# Reading a nanobody interface with a DUF433 protein

The target is a bacterial DUF433 domain-containing protein, possibly a single domain of a longer chain. Its modelled binding site combines several helices with an extended loop near the C-terminus.

Target sequence: MGDWQYLVERPHPWRRQLYIKGRKLLASTVWQDMVVNQMSLEEAAENWNLPLAAVEEAIRYCESHQELLKLEAEEERYRLQEQGVSLEPKTTH

Starting nanobody (VHH) binder: EVQLLESGGGEVQPGGSLRLSCAASGFLISLSYMSWYRQAPGKQREWVSTILDDGSTRYAESVKGRFTISRDNAKNTLYLQMSSLRAEDTAVYYCAKVLLLWTPGGPQPGAPAFWGQGTLVTVKP

Co-folded model of the target and the binder:
Amino acid sequence: MGDWQYLVERPHPWRRQLYIKGRKLLASTVWQDMVVNQMSLEEAAENWNLPLAAVEEAIRYCESHQELLKLEAEEERYRLQEQGVSLEPKTTH
Amino acid sequence: EVQLLESGGGEVQPGGSLRLSCAASGFLISLSYMSWYRQAPGKQREWVSTILDDGSTRYAESVKGRFTISRDNAKNTLYLQMSSLRAEDTAVYYCAKVLLLWTPGGPQPGAPAFWGQGTLVTVKP
């Protein structure tokens, strides 16, 4: 899966995106929190207790795999609804 | 690693009040989209309330005016203050860290990524 030093594939029935090596933590979770909360690299590394280099890799990975991440985020929400979770309604704009 | 630990559940009479707590570790609540969900016996788990990273709040219509979500960033703890409790509020209450879903219309609530184990609230008939 390329030359990622801090990211790995984990076996999963439908999820294909990469995880932080040694953690049950998706690279996209780290990246999305940074985007949403306007974190610096240093703040994200502190938040997740990760090396700066791991956060930088997560960003590079996510920026180059946006379509996959969007599809899997929708899949996650869909599967929770299929399991009977009544999720927070999407907002209208 | 990420952990969410709810507490404060118990038995209460109709019209009573309870405060639930959710202690978080492995991430900062101040930088997070946090929600409360609940699951009544025999029912599906349902969204109750959300607090956003900027401190704004949202509520399901069934609890609006009776429940207040809040947080203490220094203690990394999420709260749900429940008042005017009714029998229909009987449920196991869960806190959750929720990721946003980016759409062409802007950010939308995504899926809960991490759940707590829950705390039981029983409102006597």

All structures and binding outcomes here come from computation, and none is measured. Residues are numbered sequentially along each chain, without an antibody numbering scheme. Each mutant edits the binder and is compared with its parent, the best design so far.

## CDR1 and CDR3 against the helices and terminal loop

Problem: True or false: aspartate in place of Leu31, with arginine in place of Gln108, weakens predicted binding.

Solution: True, by a wide margin. Leu31 rests against target Asn37 and Met39, while Gln108 hydrogen-bonds to target Thr91. The mutant cannot be placed reliably, and this pair alone cannot show which new charge is responsible.

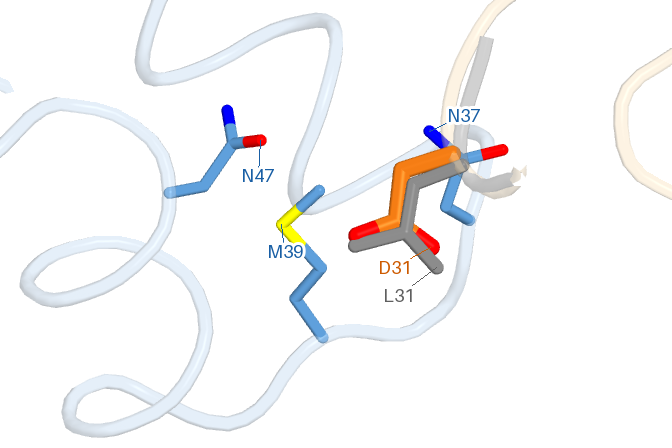
Aspartate (orange) in place of Leu31 (gray) is overlaid on the earlier pose, near target Asn37, Met39 and Asn47 (blue). The close-ups each come from a single predicted structure, whose polar contacts are dashed; the discussion ignores those that don't recur across predictions.

Problem: Would arginine in place of Trp102 disrupt binding?

Solution: Yes, predicted binding weakens. This CDR3 tryptophan lies against target Val35, a nonpolar surface that probably suits an aromatic ring better than a charge. The arginine's own contacts are uncertain.

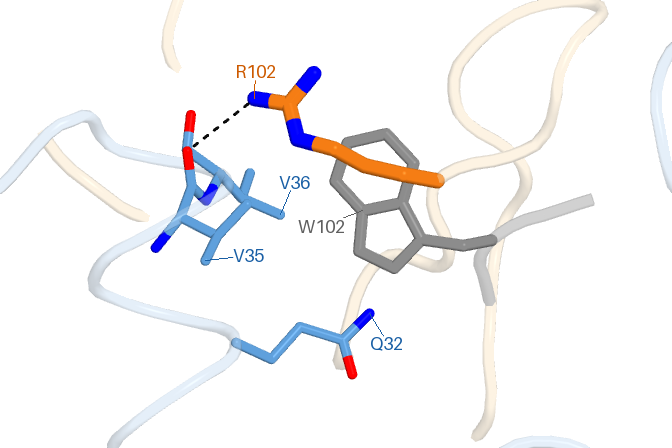
Arginine in place of Trp102 appears with target Gln32, Val35 and Val36.

Problem: What is the expected affinity change for arginine in place of Gln108 alone?

Solution: A decrease. Glutamine hydrogen-bonds to both the backbone and side chain of target Thr91. The longer arginine may not reproduce that geometry, though there is no dependable pose to check.

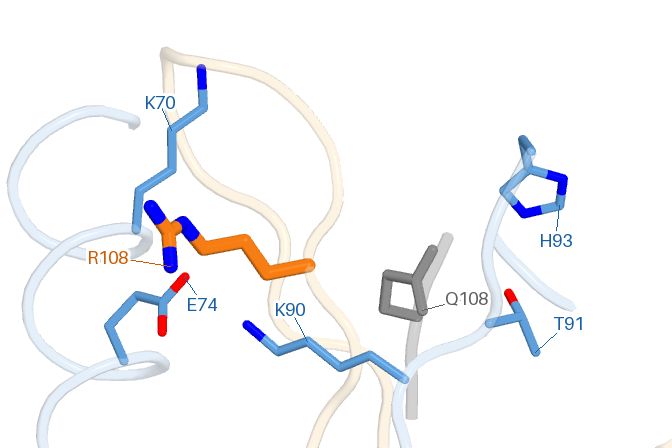
Arginine in place of Gln108 is overlaid on the earlier pose, near target Lys90, Thr91 and His93.

## CDR1 and CDR2 around target Asn37, Asn47 and Glu88

Problem: True or false: serine in place of Asp53 makes a weaker binder.

Solution: False, predicted binding strengthens, and the edit is kept. In CDR2, aspartate merely leans on target Asn37, whereas serine hydrogen-bonds to it, suggesting that a small neutral hydroxyl fits better. Binder Leu31 and Trp102 also gain contact with target Asn47 and Trp31, respectively.

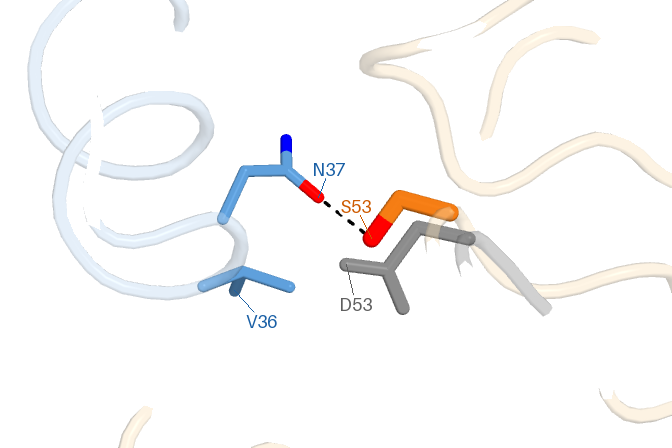
Serine in place of Asp53 appears with target Val36 and Asn37.

Problem: Would histidine in place of Leu28 disrupt binding?

Solution: No, modelled binding looks undisturbed. Histidine keeps the backbone hydrogen bond and packing with target Asn47 and adds a hydrogen bond to target Glu46. That bond may only replace one with water. Leucine stays.

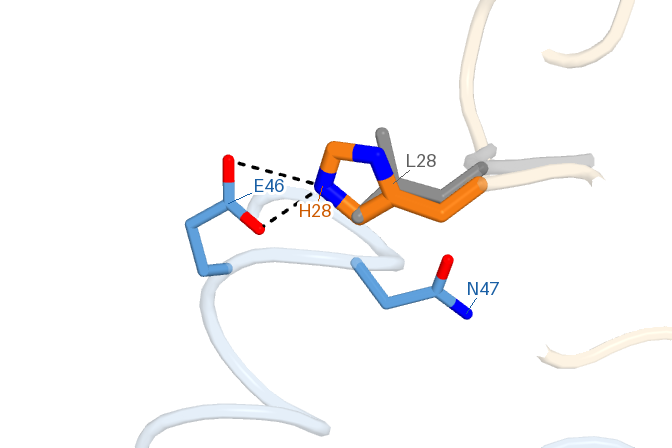
Histidine in place of Leu28 appears with target Glu46 and Asn47.

Problem: What is the expected affinity change for aspartate in place of Leu31 alone?

Solution: A large decrease. Leucine nestles among target Asn37, Met39 and Asn47, and the mutant has no trustworthy pose. Stripping water from a carboxylate in that space is probably costly.

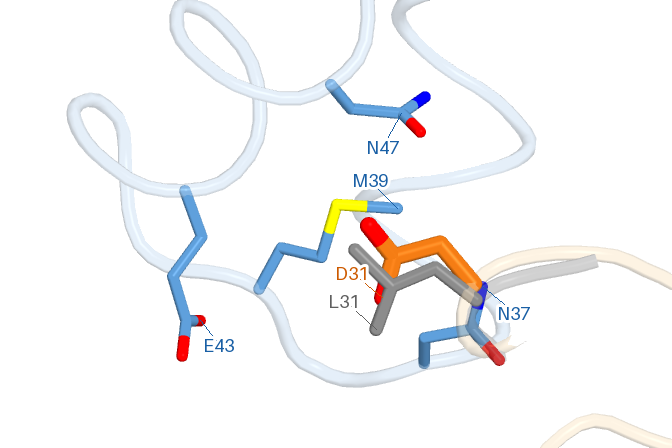
Aspartate in place of Leu31 is overlaid on the earlier pose, near target Asn37, Met39, Glu43 and Asn47.

Problem: True or false: histidine in place of Ser35 weakens binding.

Solution: True, predicted binding is far weaker. Serine only grazes target Glu88, so lost contact explains little. A ring may crowd this spot, but the mutant's placement is uncertain.

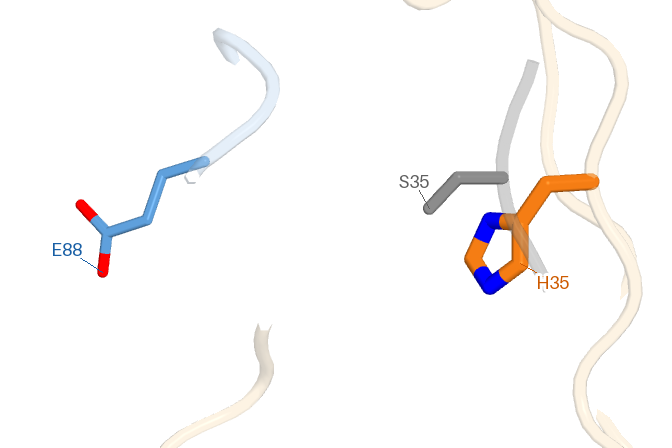
Histidine in place of Ser35 appears with target Glu88.

Problem: Would threonine in place of Leu28, with tyrosine in place of Leu31, disrupt binding?

Solution: No, they enhance predicted binding, and both carry forward. Threonine adds a side-chain hydrogen bond to target Asn47. Tyrosine keeps leucine's backbone bond to target Asn37 and offers a broader surface to the same neighbours. Binder Trp102 also gains contact with target Gln32. Either edit, or both, could be responsible.

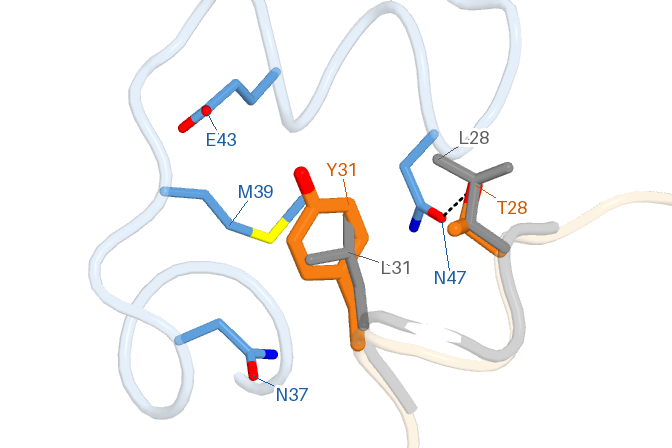
Threonine and tyrosine in place of Leu28 and Leu31 appear with target Asn37, Met39, Glu43 and Asn47.

## Late CDR3 and the surroundings of target Glu88

Problem: What is the expected affinity change for glutamate in place of Phe114?

Solution: None to speak of. Phenylalanine just brushes target Lys24, and glutamate finds no lasting partner, suggesting a peripheral position. Some contacts lapse elsewhere, including binder Tyr33's hydrogen bond to target Glu88, without evident cost. Phenylalanine stays.

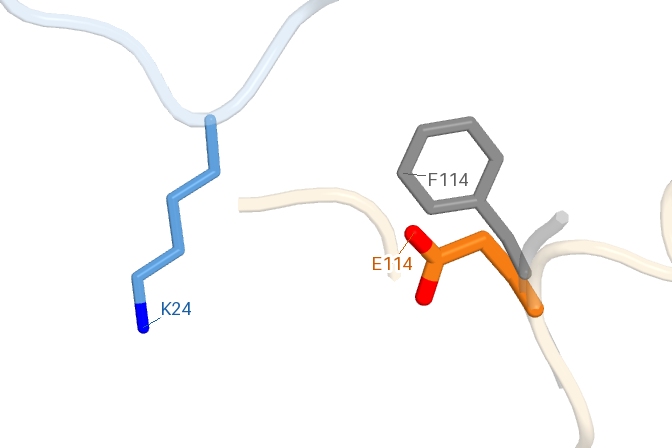
Glutamate in place of Phe114 appears with target Lys24.

Problem: True or false: tyrosine in place of Thr50 makes a weaker binder.

Solution: True, it is predicted to be much weaker. Tyrosine still touches target Glu88 but loses threonine's hydrogen bond to it, and binder Arg58 loses its salt bridge to the same glutamate. The bulky ring probably upsets this polar network.

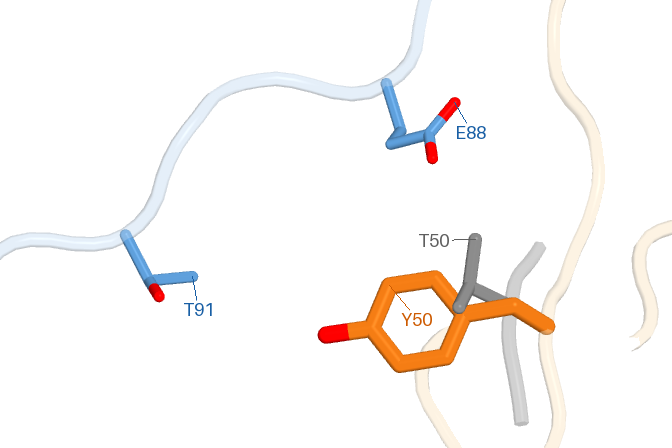
Tyrosine in place of Thr50 appears with target Glu88 and Thr91.

Problem: Would leucine in place of Gly110 disrupt binding?

Solution: Yes, computed binding declines. Glycine's backbone hydrogen bond to target Arg77 disappears, while leucine only skims target Leu87 and Glu88. Glycine may allow a CDR3 bend that leucine resists.

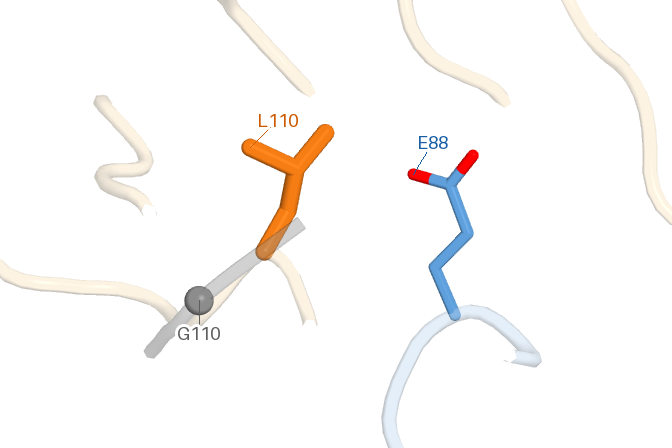
Leucine in place of Gly110 appears near target Glu88, with the old binder overlaid on the new pose.

Problem: What is the expected affinity change for arginine in place of Tyr33, with methionine in place of Phe114?

Solution: Essentially none, so neither is kept. Arginine trades tyrosine's hydrogen bond and packing with target Glu88 for a salt bridge, perhaps an even exchange. Methionine makes no persistent contact.

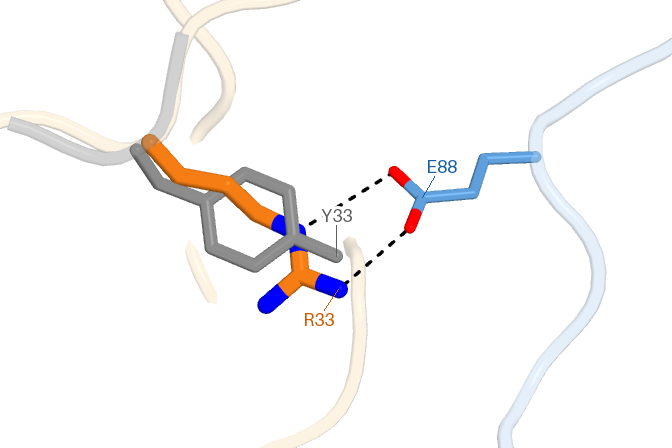
Arginine in place of Tyr33 appears with target Glu88.

## Packing surfaces of CDR3 and CDR1

Problem: True or false: valine in place of Leu100 weakens binding.

Solution: False, predicted binding improves, and valine is kept. Both residues touch target Gln32 and Val36, with a backbone hydrogen bond to the former. Binder Pro107 now reaches that target valine too, while other contacts fade. The shorter side chain may help CDR3 settle, but the contacts give no clear explanation.

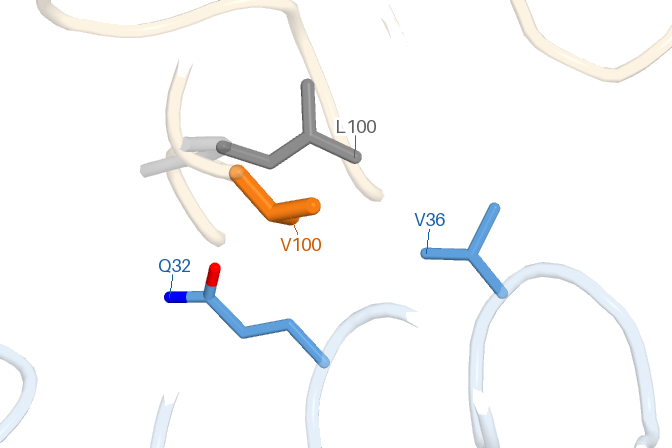
Valine in place of Leu100 appears with target Gln32 and Val36.

Problem: Would alanine in place of Gly105, with serine in place of Pro112, disrupt binding?

Solution: Yes, predicted binding suffers severely. Gly105 scarcely reaches target His93, whereas Pro112 sits against target Leu87. No reliable pose emerges. Losing glycine's flexibility or proline's rigid nonpolar ring could each matter.

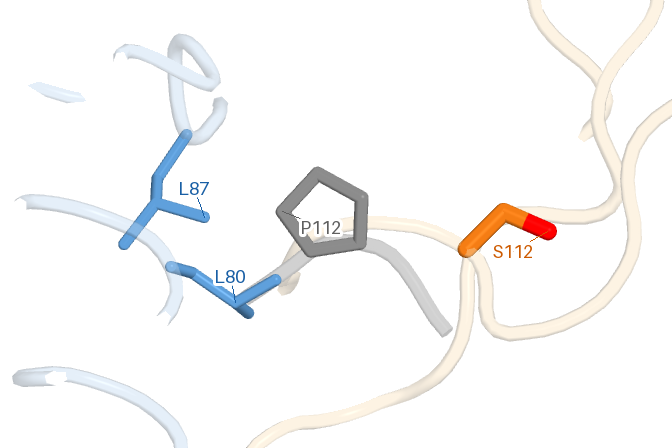
Serine in place of Pro112 appears with target Leu80 and Leu87.

Problem: What is the expected affinity change for valine in place of Tyr33, with methionine in place of Pro107?

Solution: A decrease. Both original residues now touch target Val36. Methionine preserves that contact, but binder Val33 and Val100 lack it. Shorter reach at position 33 or a looser CDR3 could be the cause.

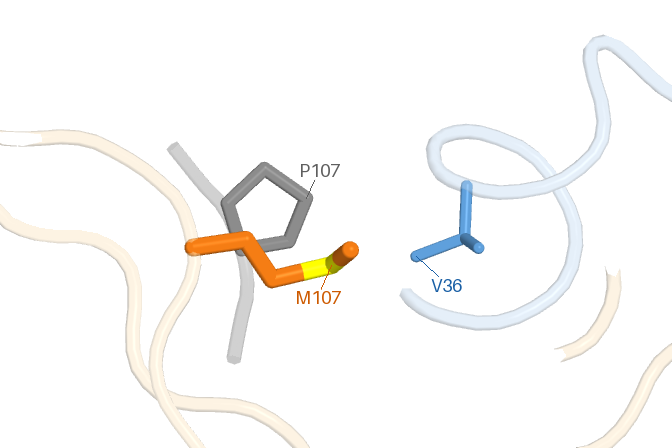
Methionine in place of Pro107 appears with target Val36.

Problem: True or false: isoleucine in place of Ala113 makes a weaker binder.

Solution: False, it is predicted to be stronger, and the edit carries forward. Alanine has no stable partner, while isoleucine lightly touches target Arg15, Leu26 and Glu76. Binder Leu99 also gains contact with that glutamate, so the added bulk may help seat the loop.

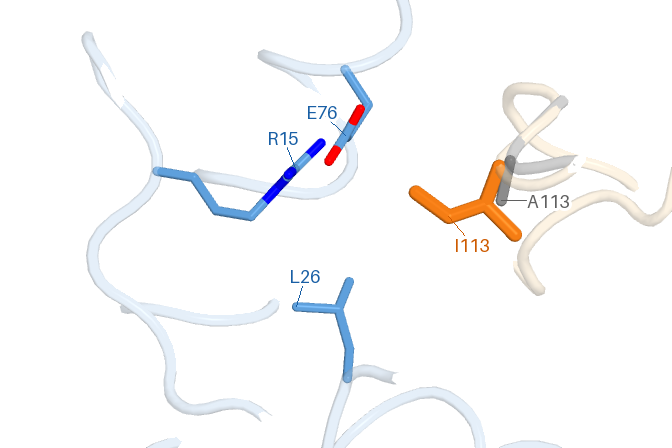
Isoleucine in place of Ala113 appears with target Arg15, Leu26 and Glu76.

Problem: Would phenylalanine in place of Tyr31 disrupt binding?

Solution: No, predicted binding barely shifts. Phenylalanine retains the contacts with target Asn37 and Met39, though not Asn47, so the hydroxyl seems dispensable. Tyrosine stays.

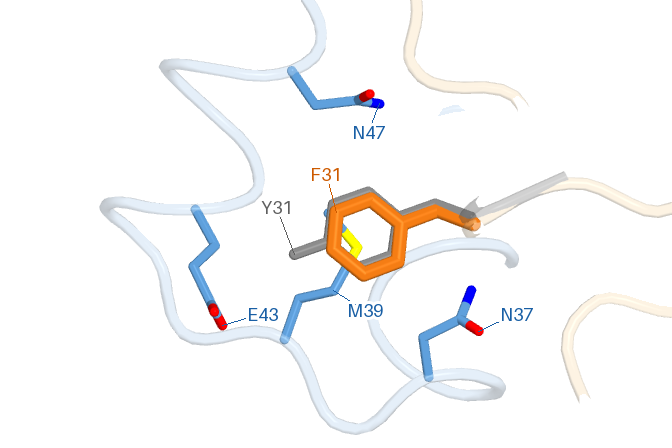
Phenylalanine in place of Tyr31 appears with target Asn37, Met39, Glu43 and Asn47.

Problem: What is the expected affinity change for isoleucine in place of Ala111?

Solution: A large decrease. Alanine already fits against target Glu76 and Arg77. Isoleucine additionally reaches target Ala73, but contacts shift elsewhere: binder Trp47 and Tyr31 lose packing with target Leu87 and Asn37, respectively. Bulk here may lever the binder out of position.

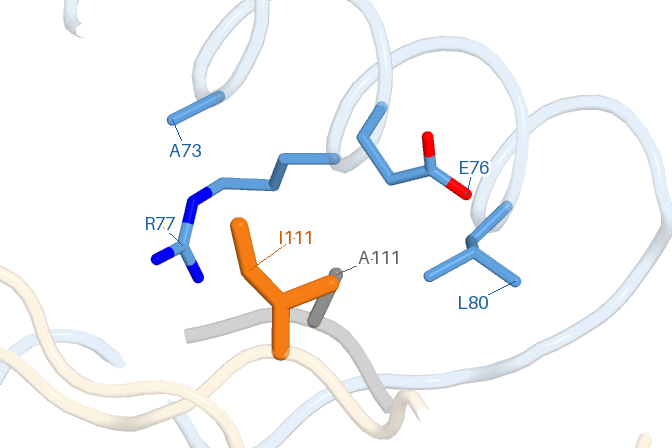
Isoleucine in place of Ala111 appears with target Ala73, Glu76, Arg77 and Leu80.

## The whole interface

The best design overall carries Thr28, Tyr31, Ser53, Val100 and Ile113, and is predicted to bind far better than the start, with a confidently modelled interface.

Final sequence: EVQLLESGGGEVQPGGSLRLSCAASGFTISYSYMSWYRQAPGKQREWVSTILSDGSTRYAESVKGRFTISRDNAKNTLYLQMSSLRAEDTAVYYCAKVLVLWTPGGPQPGAPIFWGQGTLVTVKP

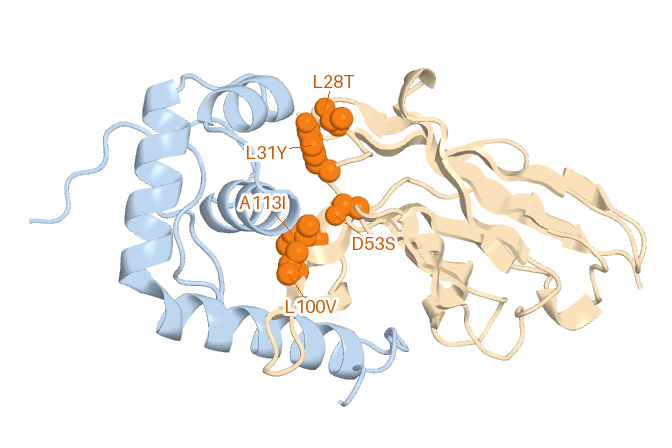
The final complex shows the target in pale blue and the binder in pale orange, with changed side chains as orange spheres.

Along the target's helices, the predictions favor a large uncharged residue at binder position 31 and a small hydrogen-bonding one at 53, with threonine at 28 supported only alongside Tyr31. In CDR3 they favor valine at 100, tryptophan at 102 and isoleucine at 113. Binder Lys97 forms a salt bridge with target Asp33, though no edit tests it.

Along the target's terminal loop, binder framework residues Arg45 and Trp47 pair with the target backbone. The predictions favor keeping binder Thr50 and Arg58 around target Glu88, and binder Gln108 beside target Thr91. They disfavor added bulk at binder positions 35, 50, 110 and 111, aspartate at 31, arginine at 102 or 108, and the paired replacements tried at 105 and 112 or at 33 and 107.